User: The target is a nitrogen regulatory IIA protein of the PTS system, from Oxalobacteraceae.

Target sequence: MHAEKLVQQDFLKSSFAKFLFPENIRLDVDASSKAEVFALIAATFEREHQLNSAQICQGLLAREKLESTALGCGVALPHAQIAGLGAPMMGFIRTRSPIAFDAPDGQPVSAILVLLVPAKGSQEYLQLLAEIADALCDERFRDDLNAASDQYAAWELFVRWRPTYVH

The starting design is a 73-residue minibinder: DDEDEEESEEIFRELKRMLNIGLQYNMDNGGDREEVRKYLKEILELTLKANKKKHSKNLDILARIIRAFIQLI

Predicted complex (target, then binder):
């Protein structure tokens, strides 16, 4: 078995591979505000997965009004519990130009990872949370996301991410 | 000063490791939401304390991610 095949098998087991799909990744979008980004990703979830876009957009906006979901260094992690959702679902948007996101470091945001979780059910997504933390805290990963050429390249970055603490 | 940078990086790695171990343990053992939330709050407190002692972008991001997880749980 070639090393390349072993790597492919590994990323097929990643939590990102279970909950983030290429069709939920949009790069170089012309959105200019948080509200536009949330509307765009909510519409994508509705079109691709038959979810309720108004519910999702309202959930993301309501959470954002409490406190910015920007993390710093040009990245945000908008998130919400969505009633009726059966499993976690993620989306990723990279804007063409960085937008104001009320980030704690004063920097605008261009990379936006959206996380929707069920309001009820088991906590089967806790490993996903650990993987999100490891990836977004890594500068190389953030740089690679900004440089990704298309949605499939970005998707591969997520699913091939290998946390340094896994052995 | 180099020793402070090395120490800060070591603390950051340890906090990430503690986060992963706690989340995996609760996933494997059916930990309830309040137990997970309590554990996340403990890691957040340690992360904020470390960041106050020696500020780092990695600790800032980690703290905000942990806050996000507390909201989700």

How does it sit on the target?

Advisor: All structures and binding outcomes here are computed, not measured. The binder engages mainly through two of its three helices. On helix 1, L23 and M27 lie against the target stretch from E124 to A130, and K16 forms a salt bridge with target D134. Helix 3 lays I61, I65, F69 and L72 across a largely nonpolar surface running from target C137 to V117.

User: What does L72W do in the first round?

Advisor: Binder L72 nestles against target H79, L115 and V117, with a backbone hydrogen bond to Q81. Predicted binding is far weaker with tryptophan. The ring touches target V117 and L129 but gives up the other contacts, probably because it is too bulky to sit where leucine does. Only improvements carry forward, so the start remains the best design so far.

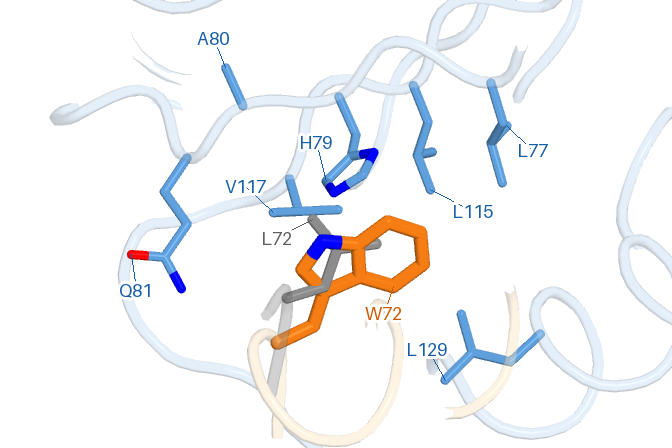
L72W near target H79, L115 and V117, with the old side chain gray, the new one orange and target residues blue. Here and below, any dashes link polar atoms that lie close in one sampled model; the discussion ignores those that don't recur across predictions.

User: What about N58R/R64S/R67F?

Advisor: Binder R64 rests on target L71 and P104, while N58 and R67 only graze target C137 and E67, respectively. Predicted binding is about the same. S64 loses target P104 and F67 settles against target E67, so a loss and a gain may cancel.

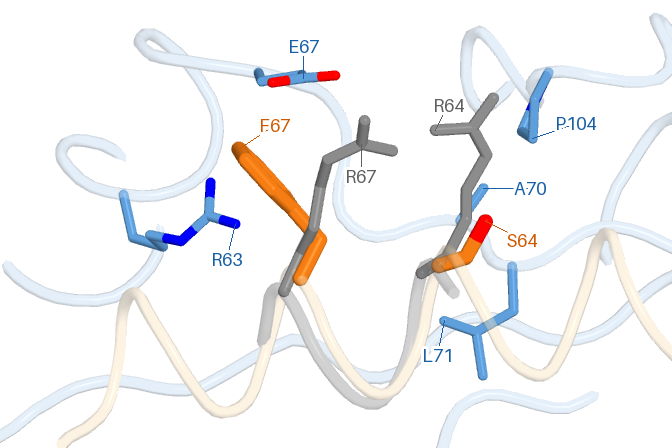
R64S and R67F beside target E67, L71 and P104.

User: And I61T/L62T/L72D?

Advisor: Binder I61 touches target L71, C73 and C137, L62 shares C137, and L72 occupies the site by target V117. Predicted binding is much weaker, and no reliable bound arrangement emerges. Making three nonpolar contacts polar or charged probably makes them costly to bury, though no single change can be blamed.

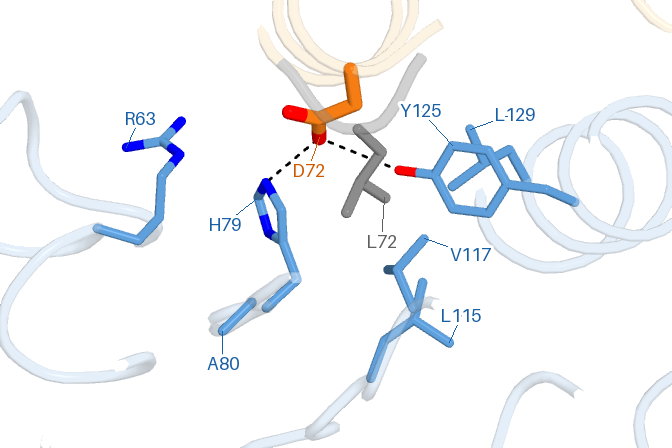
L72D with target H79, L115 and V117.

User: How does N26Y fare?

Advisor: Binder N26 only brushes target L126. The change leaves predicted binding essentially level. Tyrosine merely skims target Q123 and L126, suggesting that this position is too peripheral for a ring to add much.

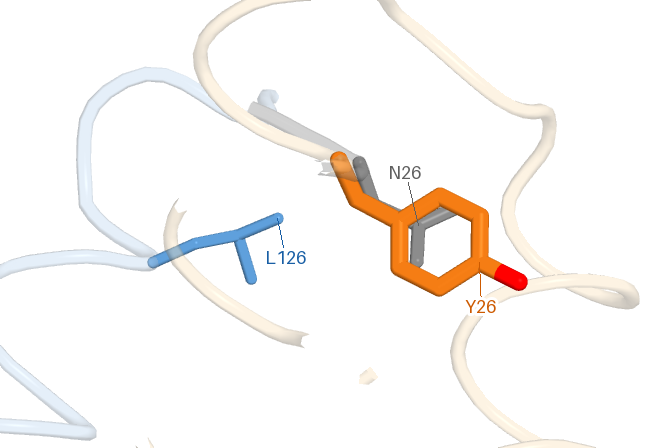
N26Y next to target L126.

User: What happens with I61T/R64Y/Q71N?

Advisor: Binder I61 and R64 both lean on target L71, and binder Q71 lightly touches target R63, H79 and Q81. Predicted binding weakens. T61 keeps target C137 but trades its packing on L71 and C73 for a hydrogen bond to the L71 backbone. Y64 preserves the arginine's contacts and N71 meets target R63, so lost packing at 61 is a plausible cause, though not an isolated one.

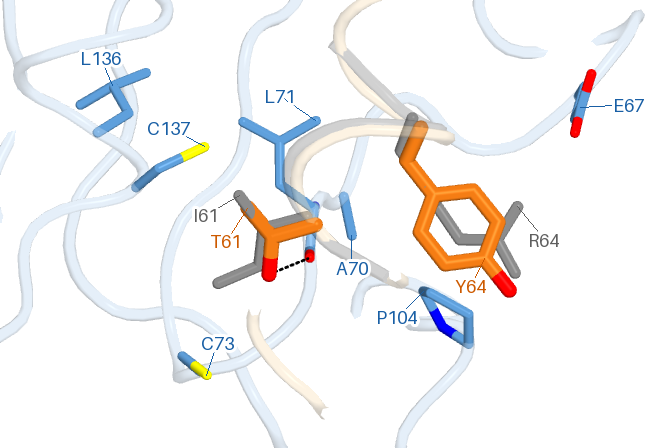
I61T and R64Y around target L71, C73, P104 and C137.

User: What does R33M do?

Advisor: Binder R33, on helix 2, hydrogen-bonds to the backbone of target G121. Predicted binding hardly moves. Methionine lies along target G121, S122 and Q123, and that packing may make up for the missing bond.

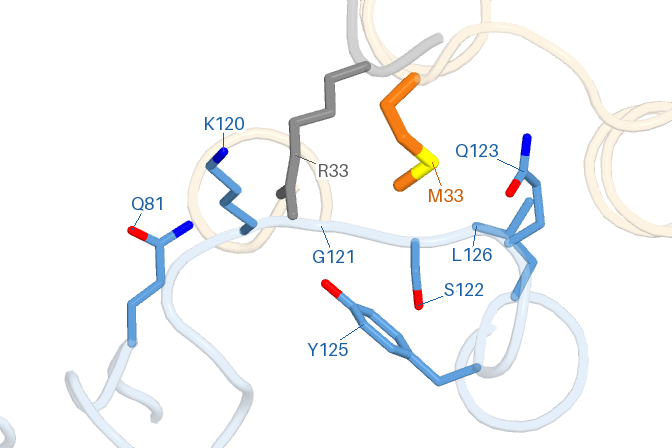
R33M by target G121, S122 and Q123.

User: And N20I/M27W/R67N?

Advisor: Binder N20 contacts target A130 and Y165, M27 covers target E124, L126 and Q127, and R67 skims target E67. Predicted binding is similar, so the start still stands. I20 touches target D134 and Y165, and W27 adds target Q123, but binder L23 loses target L126. The extra bulk seems to redistribute contact without improving it.

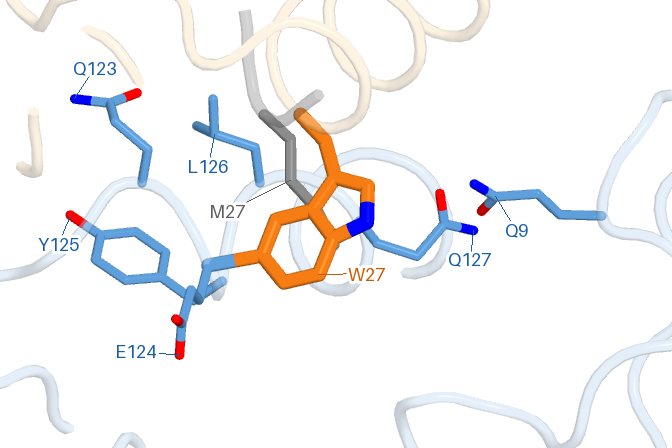
M27W with target Q123, E124, L126 and Q127.

User: What about N20A?

Advisor: This replaces the same helix 1 asparagine, next to target A130 and Y165. Predicted binding is stronger, making N20A the best design so far. Alanine keeps target Y165, while nearby binder K16 gains packing on target D134 and a hydrogen bond to T164. Removing an amide with no hydrogen-bond partner on the target may help this patch settle.

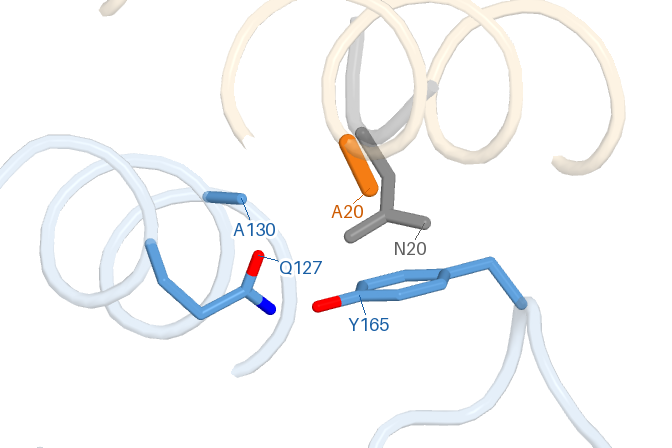
N20A near target Q127, A130 and Y165.

User: With A20 in place, what does I61V do?

Advisor: Binder I61 sits among target L71, C73 and C137. Valine gives weaker predicted binding. It reaches the same residues, but with one carbon fewer it probably fills the space less well. Farther off, binder M27 loses target E124 and Q127.

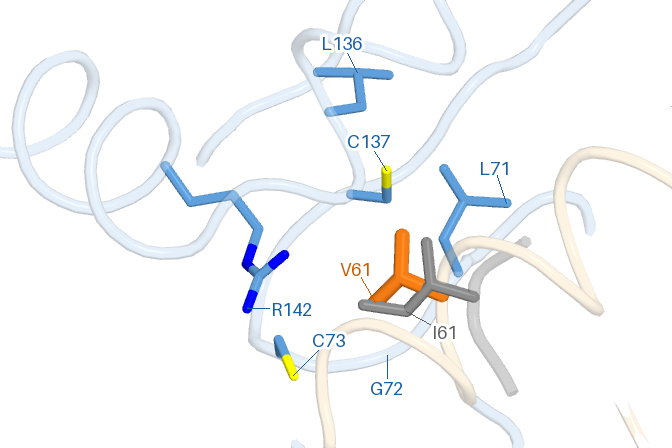
I61V among target L71, C73 and C137.

User: How about K16H/Q24E/L72H?

Advisor: Binder K16 engages target D134, T164 and Y165, Q24 grazes target Q127, and L72 lies against target H79, A80, L115 and V117. Predicted binding is far weaker, and the binder shifts. H16 has only a hydrogen bond to target D134, while H72 touches target H79, V117 and Y125 but loses L115 and the Q81 bond. Both the missing salt bridge and the polar ring in a nonpolar site could contribute.

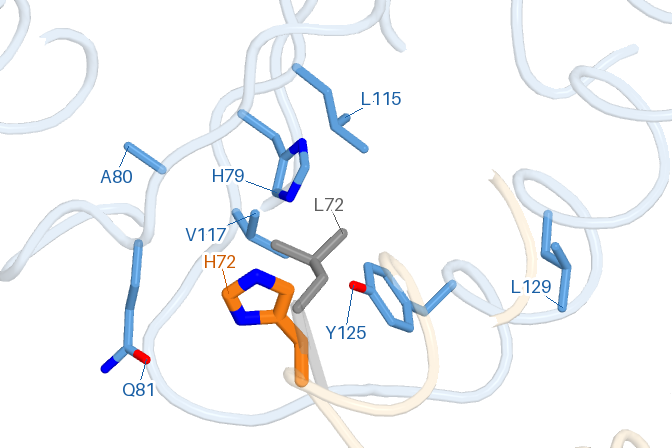
L72H beside target H79, L115, V117 and Y125.

User: What comes of R17K/L62K/F69E?

Advisor: Binder R17 rests on target Y165, L62 on target C137, and F69 on target L129, I132 and A133. Predicted binding weakens sharply, with no dependable placement of the binder. The likely trouble is putting charges at 62 and 69, against nonpolar surface that cannot compensate for the water they shed.

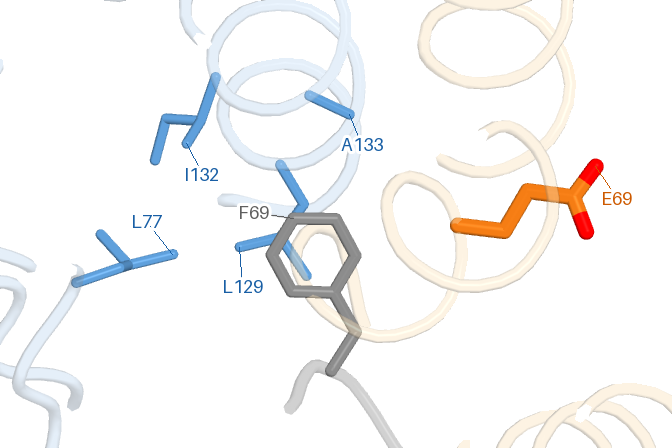
F69E laid onto the earlier design's pose, with target L129, I132 and A133.

User: And R13K/G31L/I65M?

Advisor: Binder R13 brushes target T164 and Y165, loop residue G31 skims target Q123, and I65 contacts target L71 and A133. This round comes out weaker in predicted binding. K13 has no stable contact, and the L31 backbone bonds to target Q123. M65 extends to target I132 and L136 as binder F69 loses I132, so methionine may crowd its neighbour, though its effect is not isolated.

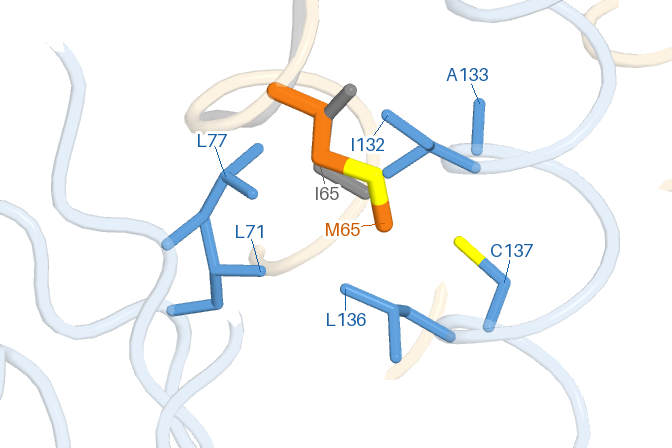
I65M with target L71, I132, A133 and L136.

User: What does L23R do?

Advisor: Binder L23 lies on target L126, L129 and A130. With arginine, predicted binding is weaker. The binder moves, and R23 touches target L126 and Q127, leaving L129 and A130. A long, charged side chain probably suits this nonpolar patch poorly.

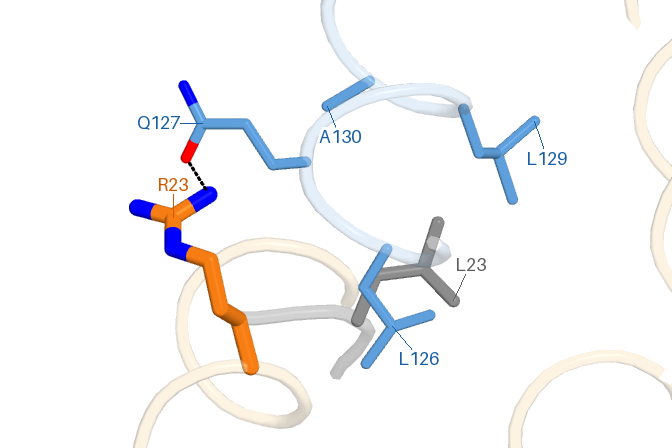
L23R near target L126, Q127, L129 and A130.

User: What about A20L/I61L/F69Y?

Advisor: Binder A20 touches target Y165, I61 the patch around target C73, and F69 target L129, I132 and A133. Predicted binding holds about steady. L20 adds target A130 and D134, L61 loses target C73, and Y69 stays on target L129 and A133, hydrogen-bonding to their backbone. Keeping the size at 61 and the ring at 69 may be enough, and position 20 apparently need not be tiny.

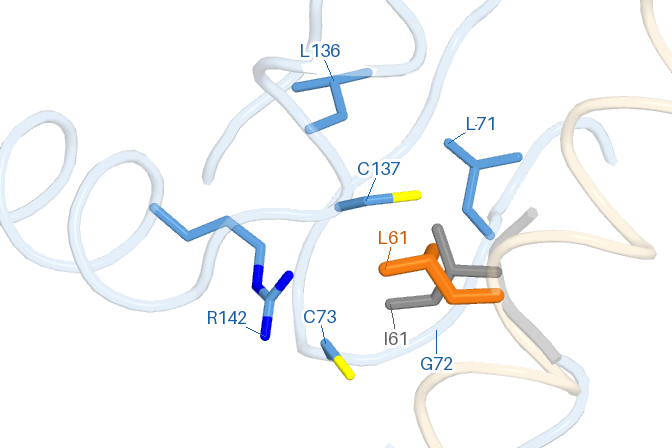
I61L beside target L71, C73 and C137.

User: How does L23Q/R33M/L72P turn out?

Advisor: Binder L23 and L72 occupy their sites by target A130 and V117, while R33 now only skims the target loop around G121. Predicted binding is much weaker. In a shifted pose, Q23 bonds to the target Q123 backbone but loses L129 and A130, M33 meets target G121 and Y125, and P72 scarcely reaches target Q81. Since R33M alone makes little difference, losing the leucines is the likelier cause, and proline may also distort the end of helix 3.

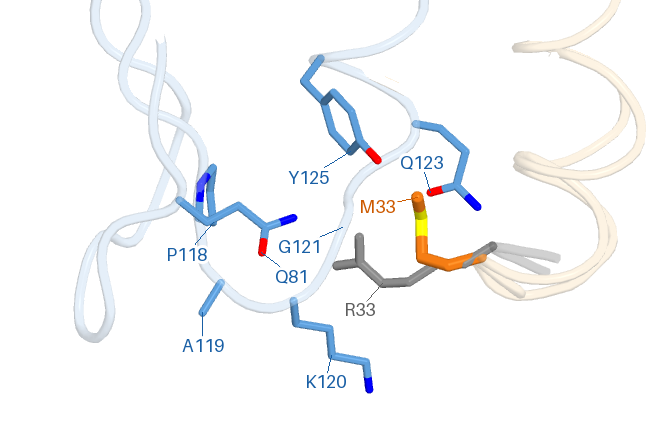
R33M near target G121, Q123 and Y125.

User: And V36L?

Advisor: Binder V36, on helix 2, touches target L126. There is no appreciable difference in predicted binding. Leucine keeps that contact, suggesting room for a slightly larger side chain but no reward for it.

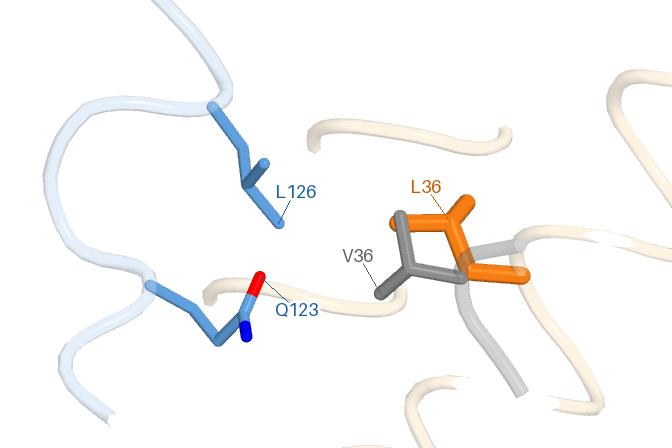
V36L with target Q123 and L126.

User: What happens with L23W?

Advisor: This is again the binder leucine on target L126, L129 and A130. Tryptophan makes predicted binding far weaker. It contacts target L126 and Q127, the pose shifts, and binder M27 loses its packing. Being hydrophobic seems insufficient here if the side chain is too large.

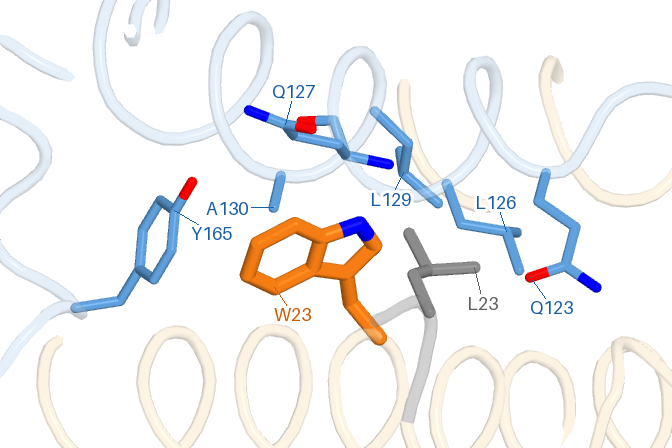
L23W among target L126, Q127, L129 and A130.

User: What about F69L?

Advisor: Binder F69 spans target L129, I132 and A133. Predicted binding becomes much weaker. Leucine reaches only target L129, which binder L23 also stops touching. The broad aromatic ring is probably needed to cover this surface.

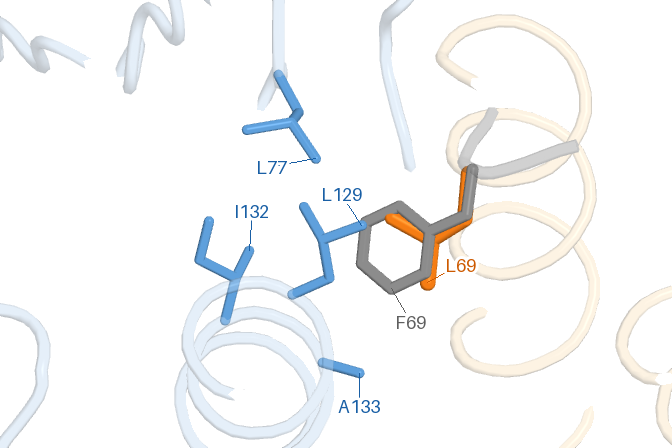
F69L beside target L129, I132 and A133.

User: And M27Q/N58D/I65T?

Advisor: Binder M27 lies over target E124, L126 and Q127, N58 grazes target C137 and R142, and I65 touches target L71 and A133. Predicted binding is stronger, and all three changes are kept. Q27 still rests on target E124 and L126 and adds hydrogen bonds to the backbone of L126 and Q127. D58 stays marginal, and T65 keeps only target A133. The new bonds are a plausible explanation, but no round separates the three changes.

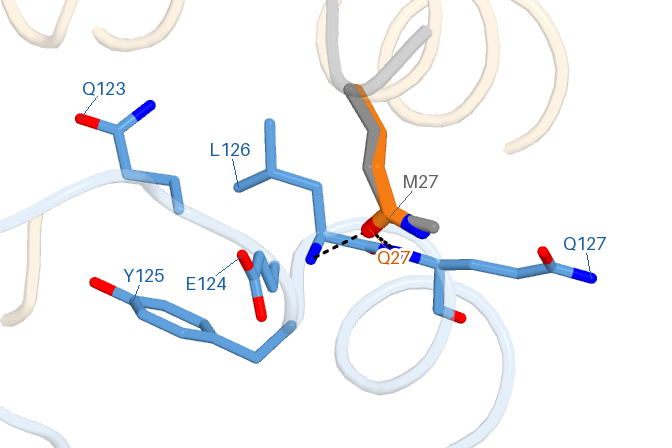
M27Q with target E124, L126 and Q127.

User: Which design is best overall?

Advisor: It carries N20A/M27Q/N58D/I65T, and its predicted binding is far stronger than the start's, with a confidently modelled interface.

Final sequence: DDEDEEESEEIFRELKRMLAIGLQYNQDNGGDREEVRKYLKEILELTLKANKKKHSKDLDILARTIRAFIQLI

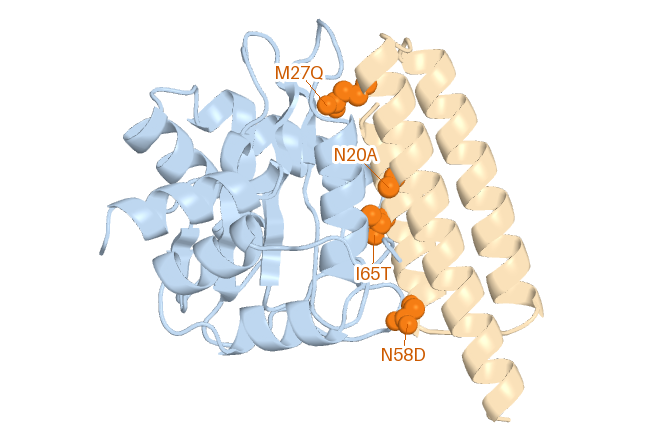
The whole final complex, with the target pale blue, the binder pale orange and side chains that differ from the start as orange spheres.

User: What does this target want from a binder?

Advisor: The predictions favor a closely fitted nonpolar core: leucine at binder position 23 against target L126, L129 and A130, an aromatic ring at 69 over target L129 and A133, and leucine at 72 by target H79, L115 and V117. At binder 61 they prefer isoleucine to valine. Leucine at 61 and tyrosine at 69 appear tolerated, though only tested in combination.

Around that core, they favor alanine over asparagine at binder 20, beside the salt bridge from K16 to target D134. Glutamine at binder 27, bonding to the target backbone, is favored together with D58 and T65. They argue against tryptophan at 23 or 72, shrinking 61 or 69, and putting charge into the core, while extra bulk at binder 26 or 36 brings no predicted gain.